# Interface mutations in a minibinder against a MarR family regulator

The starting design is an 81-residue minibinder that lays its first two helices against an arginine-rich surface of a DNA-binding MarR family transcriptional regulator from Terriglobia. All structures and binding effects described here are inferred by computation, not observed in experiments.

Target sequence: MVSMEIILVSMETTSETTAPVSDLETHLGYCLRRVSNAVSGNFARALQAKRTSVAEWVLLRQLYDRRQATPGELADALTMTRGAVSKILDKVEAKSWIRRRVKPEDNRVQLLSLTAAGRRIVPELAKIADRNDDQFFACLDSDERQSLGRLLGKLATCHQIRDVPIE

Starting binder sequence: SKKLEKELAMLLEEAIDLFQDIVELKKQGVPQKELDKEFIHGYNEFKPWFRKAGLDTEDLRYAVAKFLIKKGEAGFIKFLN

In silico complex, binder last:
Amino acid sequence: MVSMEIILVSMETTSETTAPVSDLETHLGYCLRRVSNAVSGNFARALQAKRTSVAEWVLLRQLYDRRQATPGELADALTMTRGAVSKILDKVEAKSWIRRRVKPEDNRVQLLSLTAAGRRIVPELAKIADRNDDQFFACLDSDERQSLGRLLGKLATCHQIRDVPIE
Amino acid sequence: SKKLEKELAMLLEEAIDLFQDIVELKKQGVPQKELDKEFIHGYNEFKPWFRKAGLDTEDLRYAVAKFLIKKGEAGFIKFLN
Repeated sequence: MVSMEIILVSMETTSETTAPVSDLETHLGYCLRRVSNAVSGNFARALQAKRTSVAEWVLLRQLYDRRQATPGELADALTMTRGAVSKILDKVEAKSWIRRRVKPEDNRVQLLSLTAAGRRIVPELAKIADRNDDQFFACLDSDERQSLGRLLGKLATCHQIRDVPIE
Repeated sequence: SKKLEKELAMLLEEAIDLFQDIVELKKQGVPQKELDKEFIHGYNEFKPWFRKAGLDTEDLRYAVAKFLIKKGEAGFIKFLN
């Protein structure tokens, strides 16, 4: 049971446009994804110099501003599950960058803090992040960077984007 | 009170653990300039935490000084204020 509609659609397509199909690059979502994939890939590779993942970086960055945190507080701040946070904590603990301590009032609650080694590594990772961002966007002038940041912020607000990029 | 004594013990343990970390970094060959920065930063962060808990920062100062002397690291004492 082949529909006559298939026959009728056909013969007006051209190599430059297909009715009604837009080129991928006319879609801002596609363009944003291409740029985002490129800058994040560069960042992830740059972090390998410090044997650090993006996920580890964002978790350590959260601890840097805090005396201590529970795994639940970190999961909330990063919009991640407790299980995902636990896996990252295991990795950074294996590097001696964090310390676990039990809460005095409730020994089932863990308190996480940076060690001195962790406090030293975070500024180094931040410099890598700053340089990656500066180098990638260097082709934009100051006004263009400011406008891009404003427009991205507007979209994030309009759509209530809260996810933390960890990859 | 018992609660205040527990909070004091916890904050002192945290401070000593951090300064023990600094001593270990020194054994690993971290430059003294970087160690001084970590020490000053850590000590200055613990002072407001003591005050917010209603604790006397002199207890922090004495405990850290005692630890530094025990570890043979009296050179850091100049940063205690």

Along binder helix 1, Met10 rests on target Pro104 and Leu11 on target Arg67, both in target loops. Binder Glu14, Asp17 and Asp21 form salt bridges with target Arg67, Arg101 and Arg99, respectively. Binder Leu18 and Leu25 meet the target helix that carries Ala116, Ala117, Arg119 and Arg120.

From the binder's connecting loop, Val30 touches target Arg120. On binder helix 2, Glu34 pairs with that arginine, Glu38 and His41 engage target Arg119, and Trp49 lies against target Arg67. Each variant is compared with the parent sequence, meaning the best design at that point.

## Contacts with the target helix

E38R, in binder helix 2, is predicted to weaken binding greatly. The original glutamate forms a salt bridge with target Arg119 and lies against Arg120, whereas the variant cannot be placed reliably on the target. A positive side chain beside these arginines probably repels them. The parent sequence is unchanged.

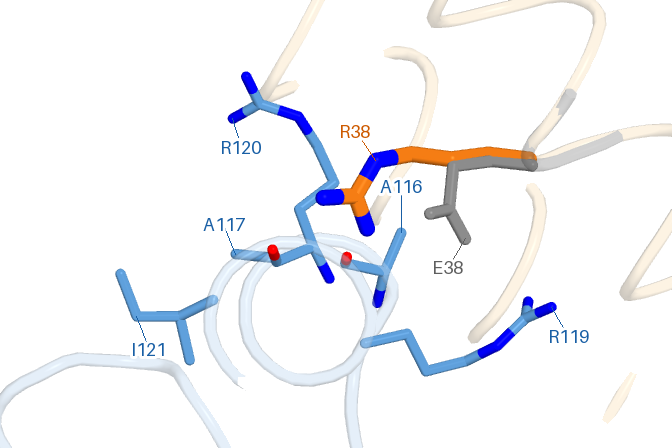
E38R is overlaid on the parent pose near target Ala116, Arg119 and Arg120, with the old side chain in gray, the new one in orange and target residues in blue. These views use one predicted model apiece and draw its polar contacts as dashes; only those that persist from model to model count as bonds in the text.

With E34D, one turn earlier in the same helix, predicted affinity decreases sharply. Binder Glu34 makes a salt bridge to target Arg120, and the aspartate variant yields no dependable model of the complex. Aspartate keeps the charge but is shorter by a methylene group, which suggests that the carboxylate needs the full reach of glutamate. Glu34 stays.

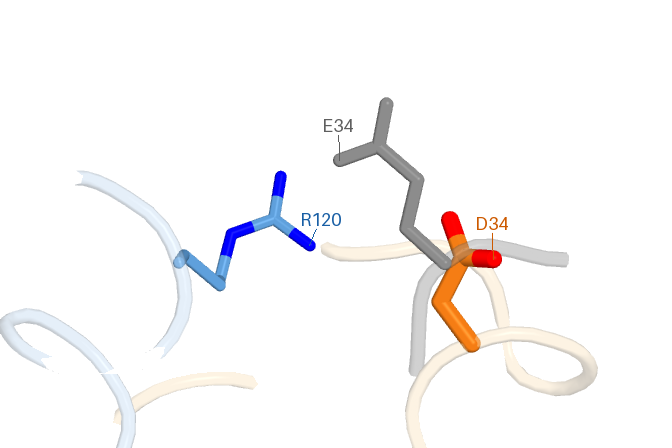
Binder mutation E34D is shown with target Arg120.

L18F, in binder helix 1, is predicted to strengthen binding. Leucine contacts target Ala116 and Arg119, and phenylalanine keeps these partners while extending to Thr115. The small alanine side chain plausibly leaves room for a broad ring to cover more surface. The gain comes despite loss of the salt bridge between binder Glu38 and target Arg119, and L18F enters the parent sequence.

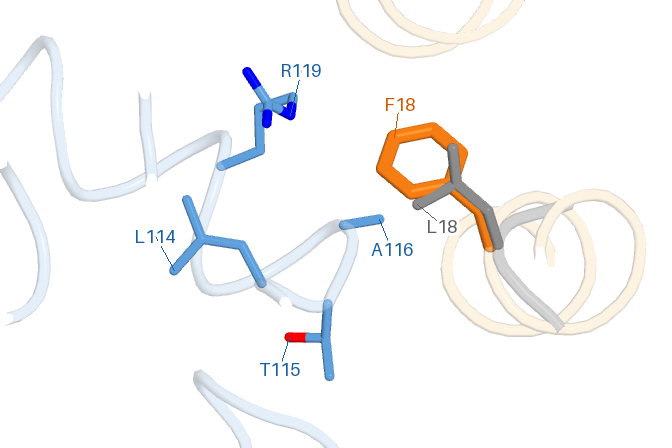
L18F is shown among target Leu114, Thr115, Ala116 and Arg119.

## Binder helix 1 and the target loops

E13Q leaves predicted affinity essentially unchanged. Binder Glu13 only grazes target Arg101, and glutamine does the same. The negative charge appears to contribute little at this edge of the interface, and the mutation is not adopted.

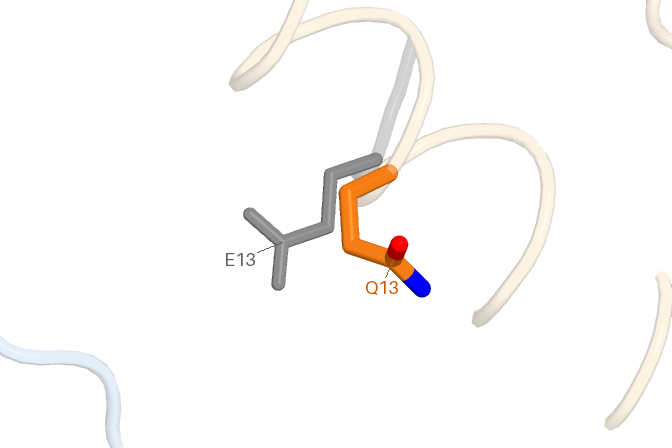
E13Q is shown on the binder, with no target residue near enough to draw.

The M10W variant is expected to be a much weaker binder. In the parent sequence, the flexible methionine sits against the ring of target Pro104, but with tryptophan no convincing bound arrangement emerges. The large, rigid indole may be hard to fit beside this loop, although no specific clash can be established. Met10 is retained.

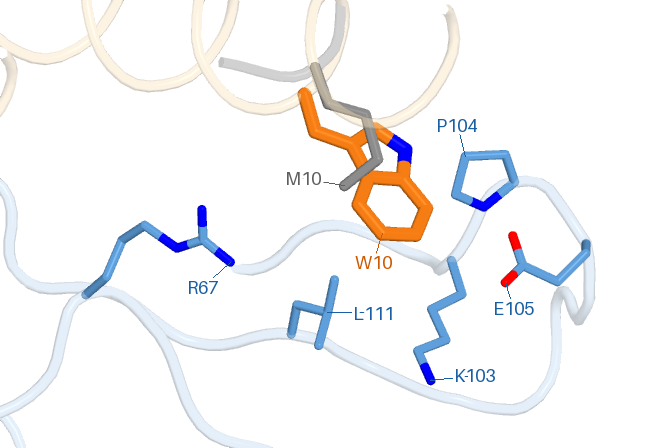
M10W is shown near target Pro104, along with Arg67, Lys103, Glu105 and Leu111.

Predicted affinity decreases steeply with E14N. Binder Glu14 spans two parts of the target, pairing with loop residue Arg67 while lying against strand residue Arg101. Asparagine is shorter and neutral, so it would give up the salt bridge and perhaps the packing too. This remains an inference because the variant's placement is uncertain, and the parent sequence keeps glutamate.

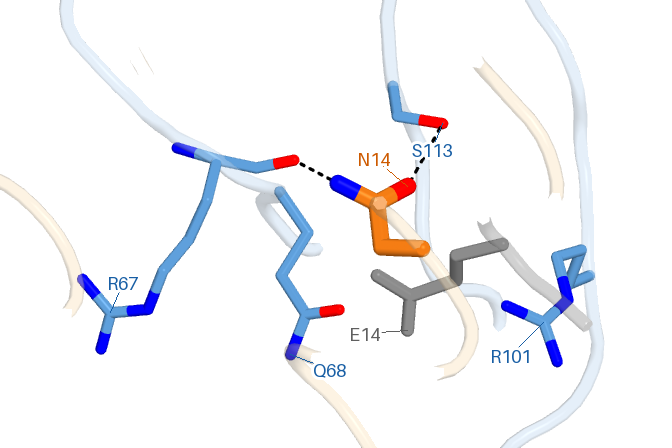
E14N is shown with target Arg67, Gln68, Arg101 and Ser113.

L11E is predicted to weaken binding severely. Binder Leu11 presses against target Arg67, and the glutamate variant has no well-defined position on the target. An acid might seem a natural partner for arginine, but arginine also offers an aliphatic stem and a flat face for packing. Glutamate probably serves that role poorly and may crowd negative charge beside binder Glu14. Leucine remains in place.

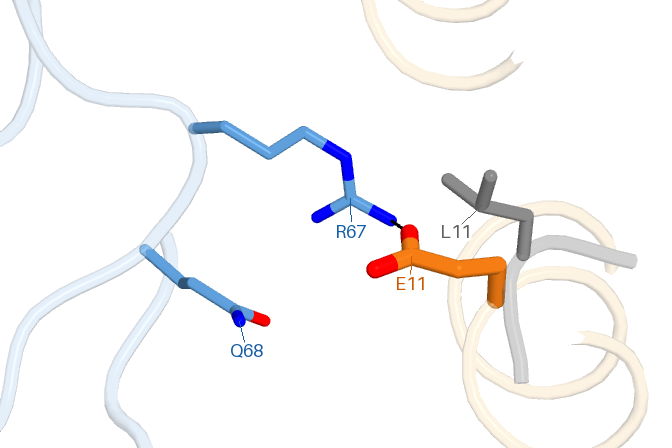
L11E is shown beside target Arg67 and Gln68.

## The surface around target Ala116 and Arg119, and the interface rim

With E45M, in binder helix 2, predicted affinity increases. In the parent sequence, which carries L18F, Glu45 forms a salt bridge with target Arg119. Methionine instead lies against that arginine, while binder His41 loses its own packing there. A flexible nonpolar chain may gain more from covering the arginine than glutamate gains from an ion pair that competes with water. E45M is carried forward with L18F.

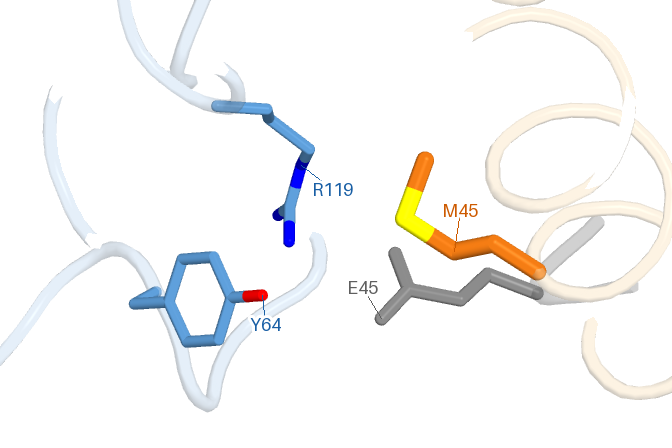
E45M is shown with target Tyr64 and Arg119.

On this updated parent sequence, E13Q has no appreciable predicted effect on binding. Glutamate and glutamine again make only glancing contact with target Arg101, so the change in helix 2 does not seem to give binder position 13 a larger role. Glu13 is kept.

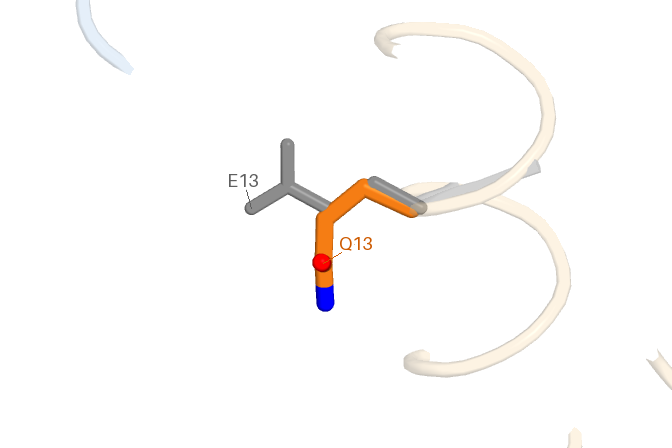
E13Q appears without target residues, as none lies close enough to draw.

D21V, in binder helix 1, is expected to give a far weaker binder. Asp21 forms a salt bridge with target Arg99, fits against Thr115 and Ala116, and makes a hydrogen bond to the Ala116 backbone. It thus links a target strand to the start of the target helix. Valine can supply neither polar interaction, which may explain why no reliable complex is obtained. The mutation is dropped.

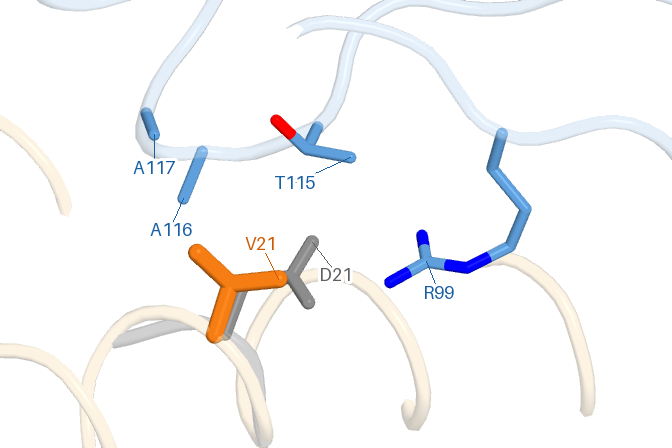
D21V is overlaid on the parent pose beside target Arg99, Thr115, Ala116 and Ala117.

E38L is predicted to strengthen binding. In the current parent sequence, binder Glu38 touches target Arg120 but no longer forms its initial salt bridge with Arg119. Leucine contacts target Ala116, Arg119 and Arg120, so the likely benefit is an exchange of an unpaired charge for broader nonpolar packing. Taken with E38R, this suggests that the position can do without an acid here but tolerates a positive charge poorly. E38L joins L18F and E45M in the parent sequence.

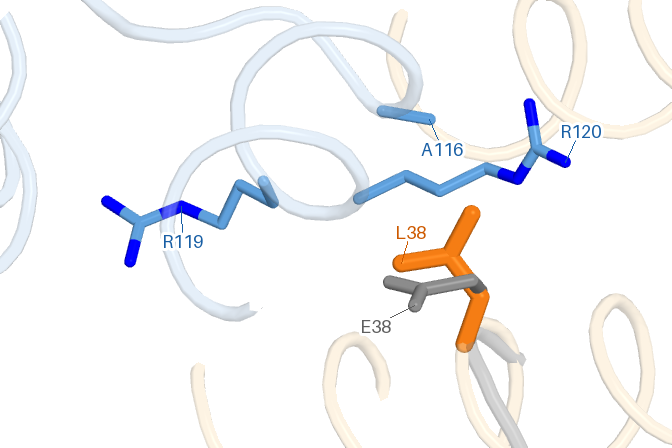
E38L is shown against target Ala116, Arg119 and Arg120.

D21W causes a large decrease in predicted affinity. It removes the binder carboxylate that engages target Arg99 and the Ala116 backbone, and the variant's binding geometry is unresolved. Bulk may add to the problem, but the much smaller valine also fares badly, so loss of aspartate's polar interactions is the simpler shared explanation. Asp21 is retained.

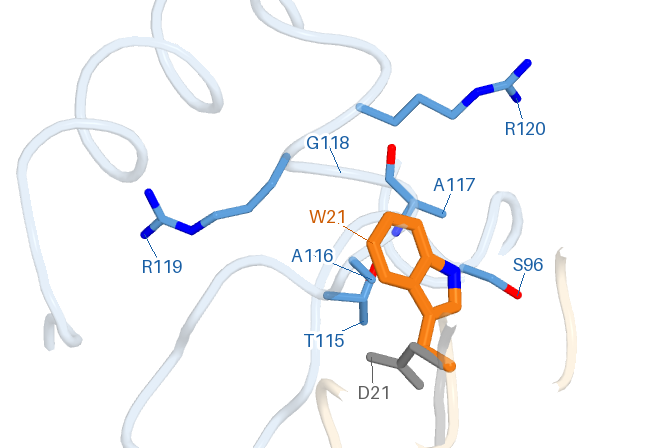
D21W is overlaid on the parent pose near target Ser96 and the stretch from Thr115 to Arg120.

## Contacts near target Pro104 and Arg101

The M10E variant is expected to bind about as well as the parent sequence. Glutamate rests on target Pro104 as methionine does, while elsewhere binder Asp21 loses its packing against target Thr115. Given the result with tryptophan, position 10 seems more sensitive to size and flexibility than to polarity. The parent sequence keeps methionine.

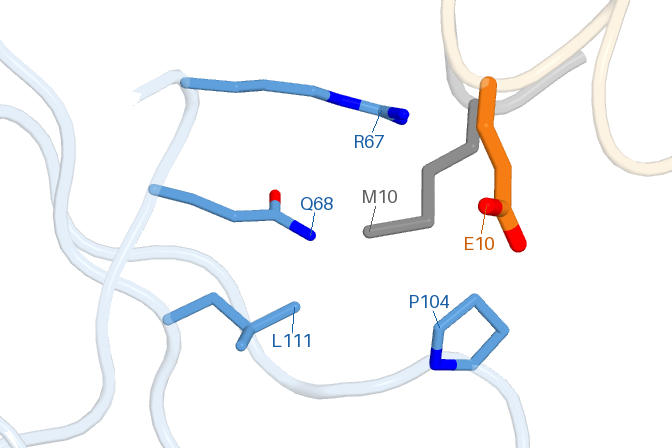
M10E is shown with target Arg67, Gln68, Pro104 and Leu111.

E14I is predicted to weaken binding. Isoleucine preserves the contact with target Arg101 but cannot form the salt bridge with Arg67. The penalty is smaller than for asparagine, perhaps because packing survives, although the two variants have different parent sequences. Both results point to a role for the negative charge, and binder Glu14 stays.

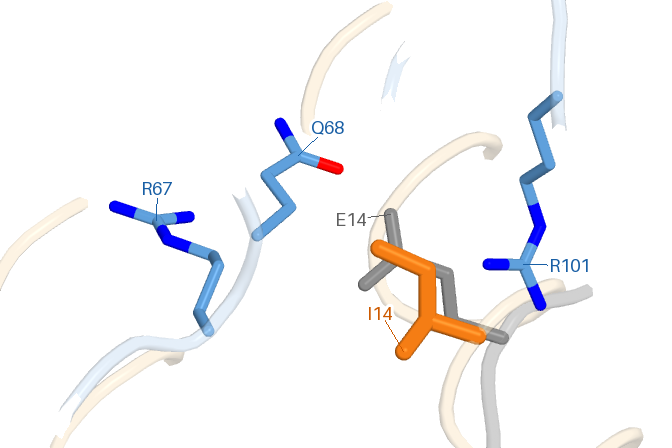
E14I is shown near target Arg67, Gln68 and Arg101.

In the L18F/E38L/E45M background, E13Q leaves predicted affinity about where it was. Either side chain merely brushes target Arg101. Binder Asp21 loses its contact with target Thr115, a shift that the contacts at position 13 do not explain. The mutation is not carried forward.

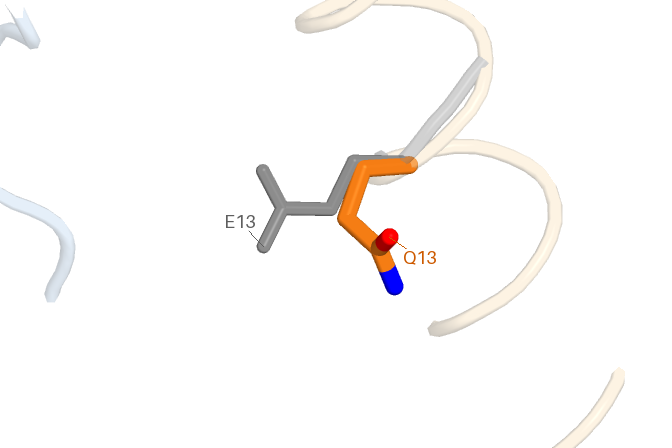
The old and new side chains of E13Q are shown, with no target residue within drawing distance.

## The interface as a whole

The best design of the series is L18F/E38L/E45M, which is expected to be a much stronger binder than the starting design.

Final binder sequence: SKKLEKELAMLLEEAIDFFQDIVELKKQGVPQKELDKLFIHGYNMFKPWFRKAGLDTEDLRYAVAKFLIKKGEAGFIKFLN

Its interface is modelled with confidence, and each retained mutation places a nonpolar side chain against target Arg119. Binder His41 also packs there, though without its initial hydrogen bond. Binder Glu7, itself unmutated, forms a salt bridge with target Arg67.

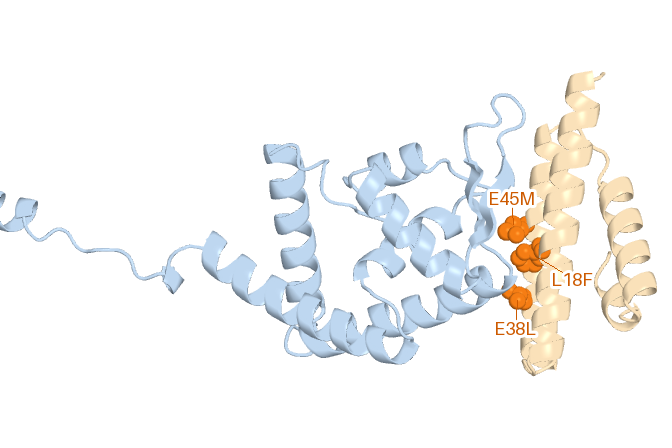
The whole final complex is shown with the target in pale blue, the binder in pale orange and the L18F/E38L/E45M side chains as orange spheres.

The predictions favor a binder that covers the target helix around Ala116 and Arg119 with nonpolar side chains: phenylalanine at binder position 18, leucine at 38 and methionine at 45. Around this patch they favor precisely placed acids, with binder Glu14 meeting target Arg67, Asp21 meeting target Arg99 and the Ala116 backbone, and Glu34 reaching target Arg120. Binder position 11 prefers leucine to glutamate, whereas position 10 accepts methionine or glutamate and position 13 accepts glutamate or glutamine.

They disfavor a positive charge at binder position 38, a bulky ring at 10, a shorter acid at 34 and removal of the carboxylate at 14 or 21. Although the site is rich in arginine, the predictions do not favor an acid opposite every positive charge, and target Arg119 appears better served by nonpolar packing.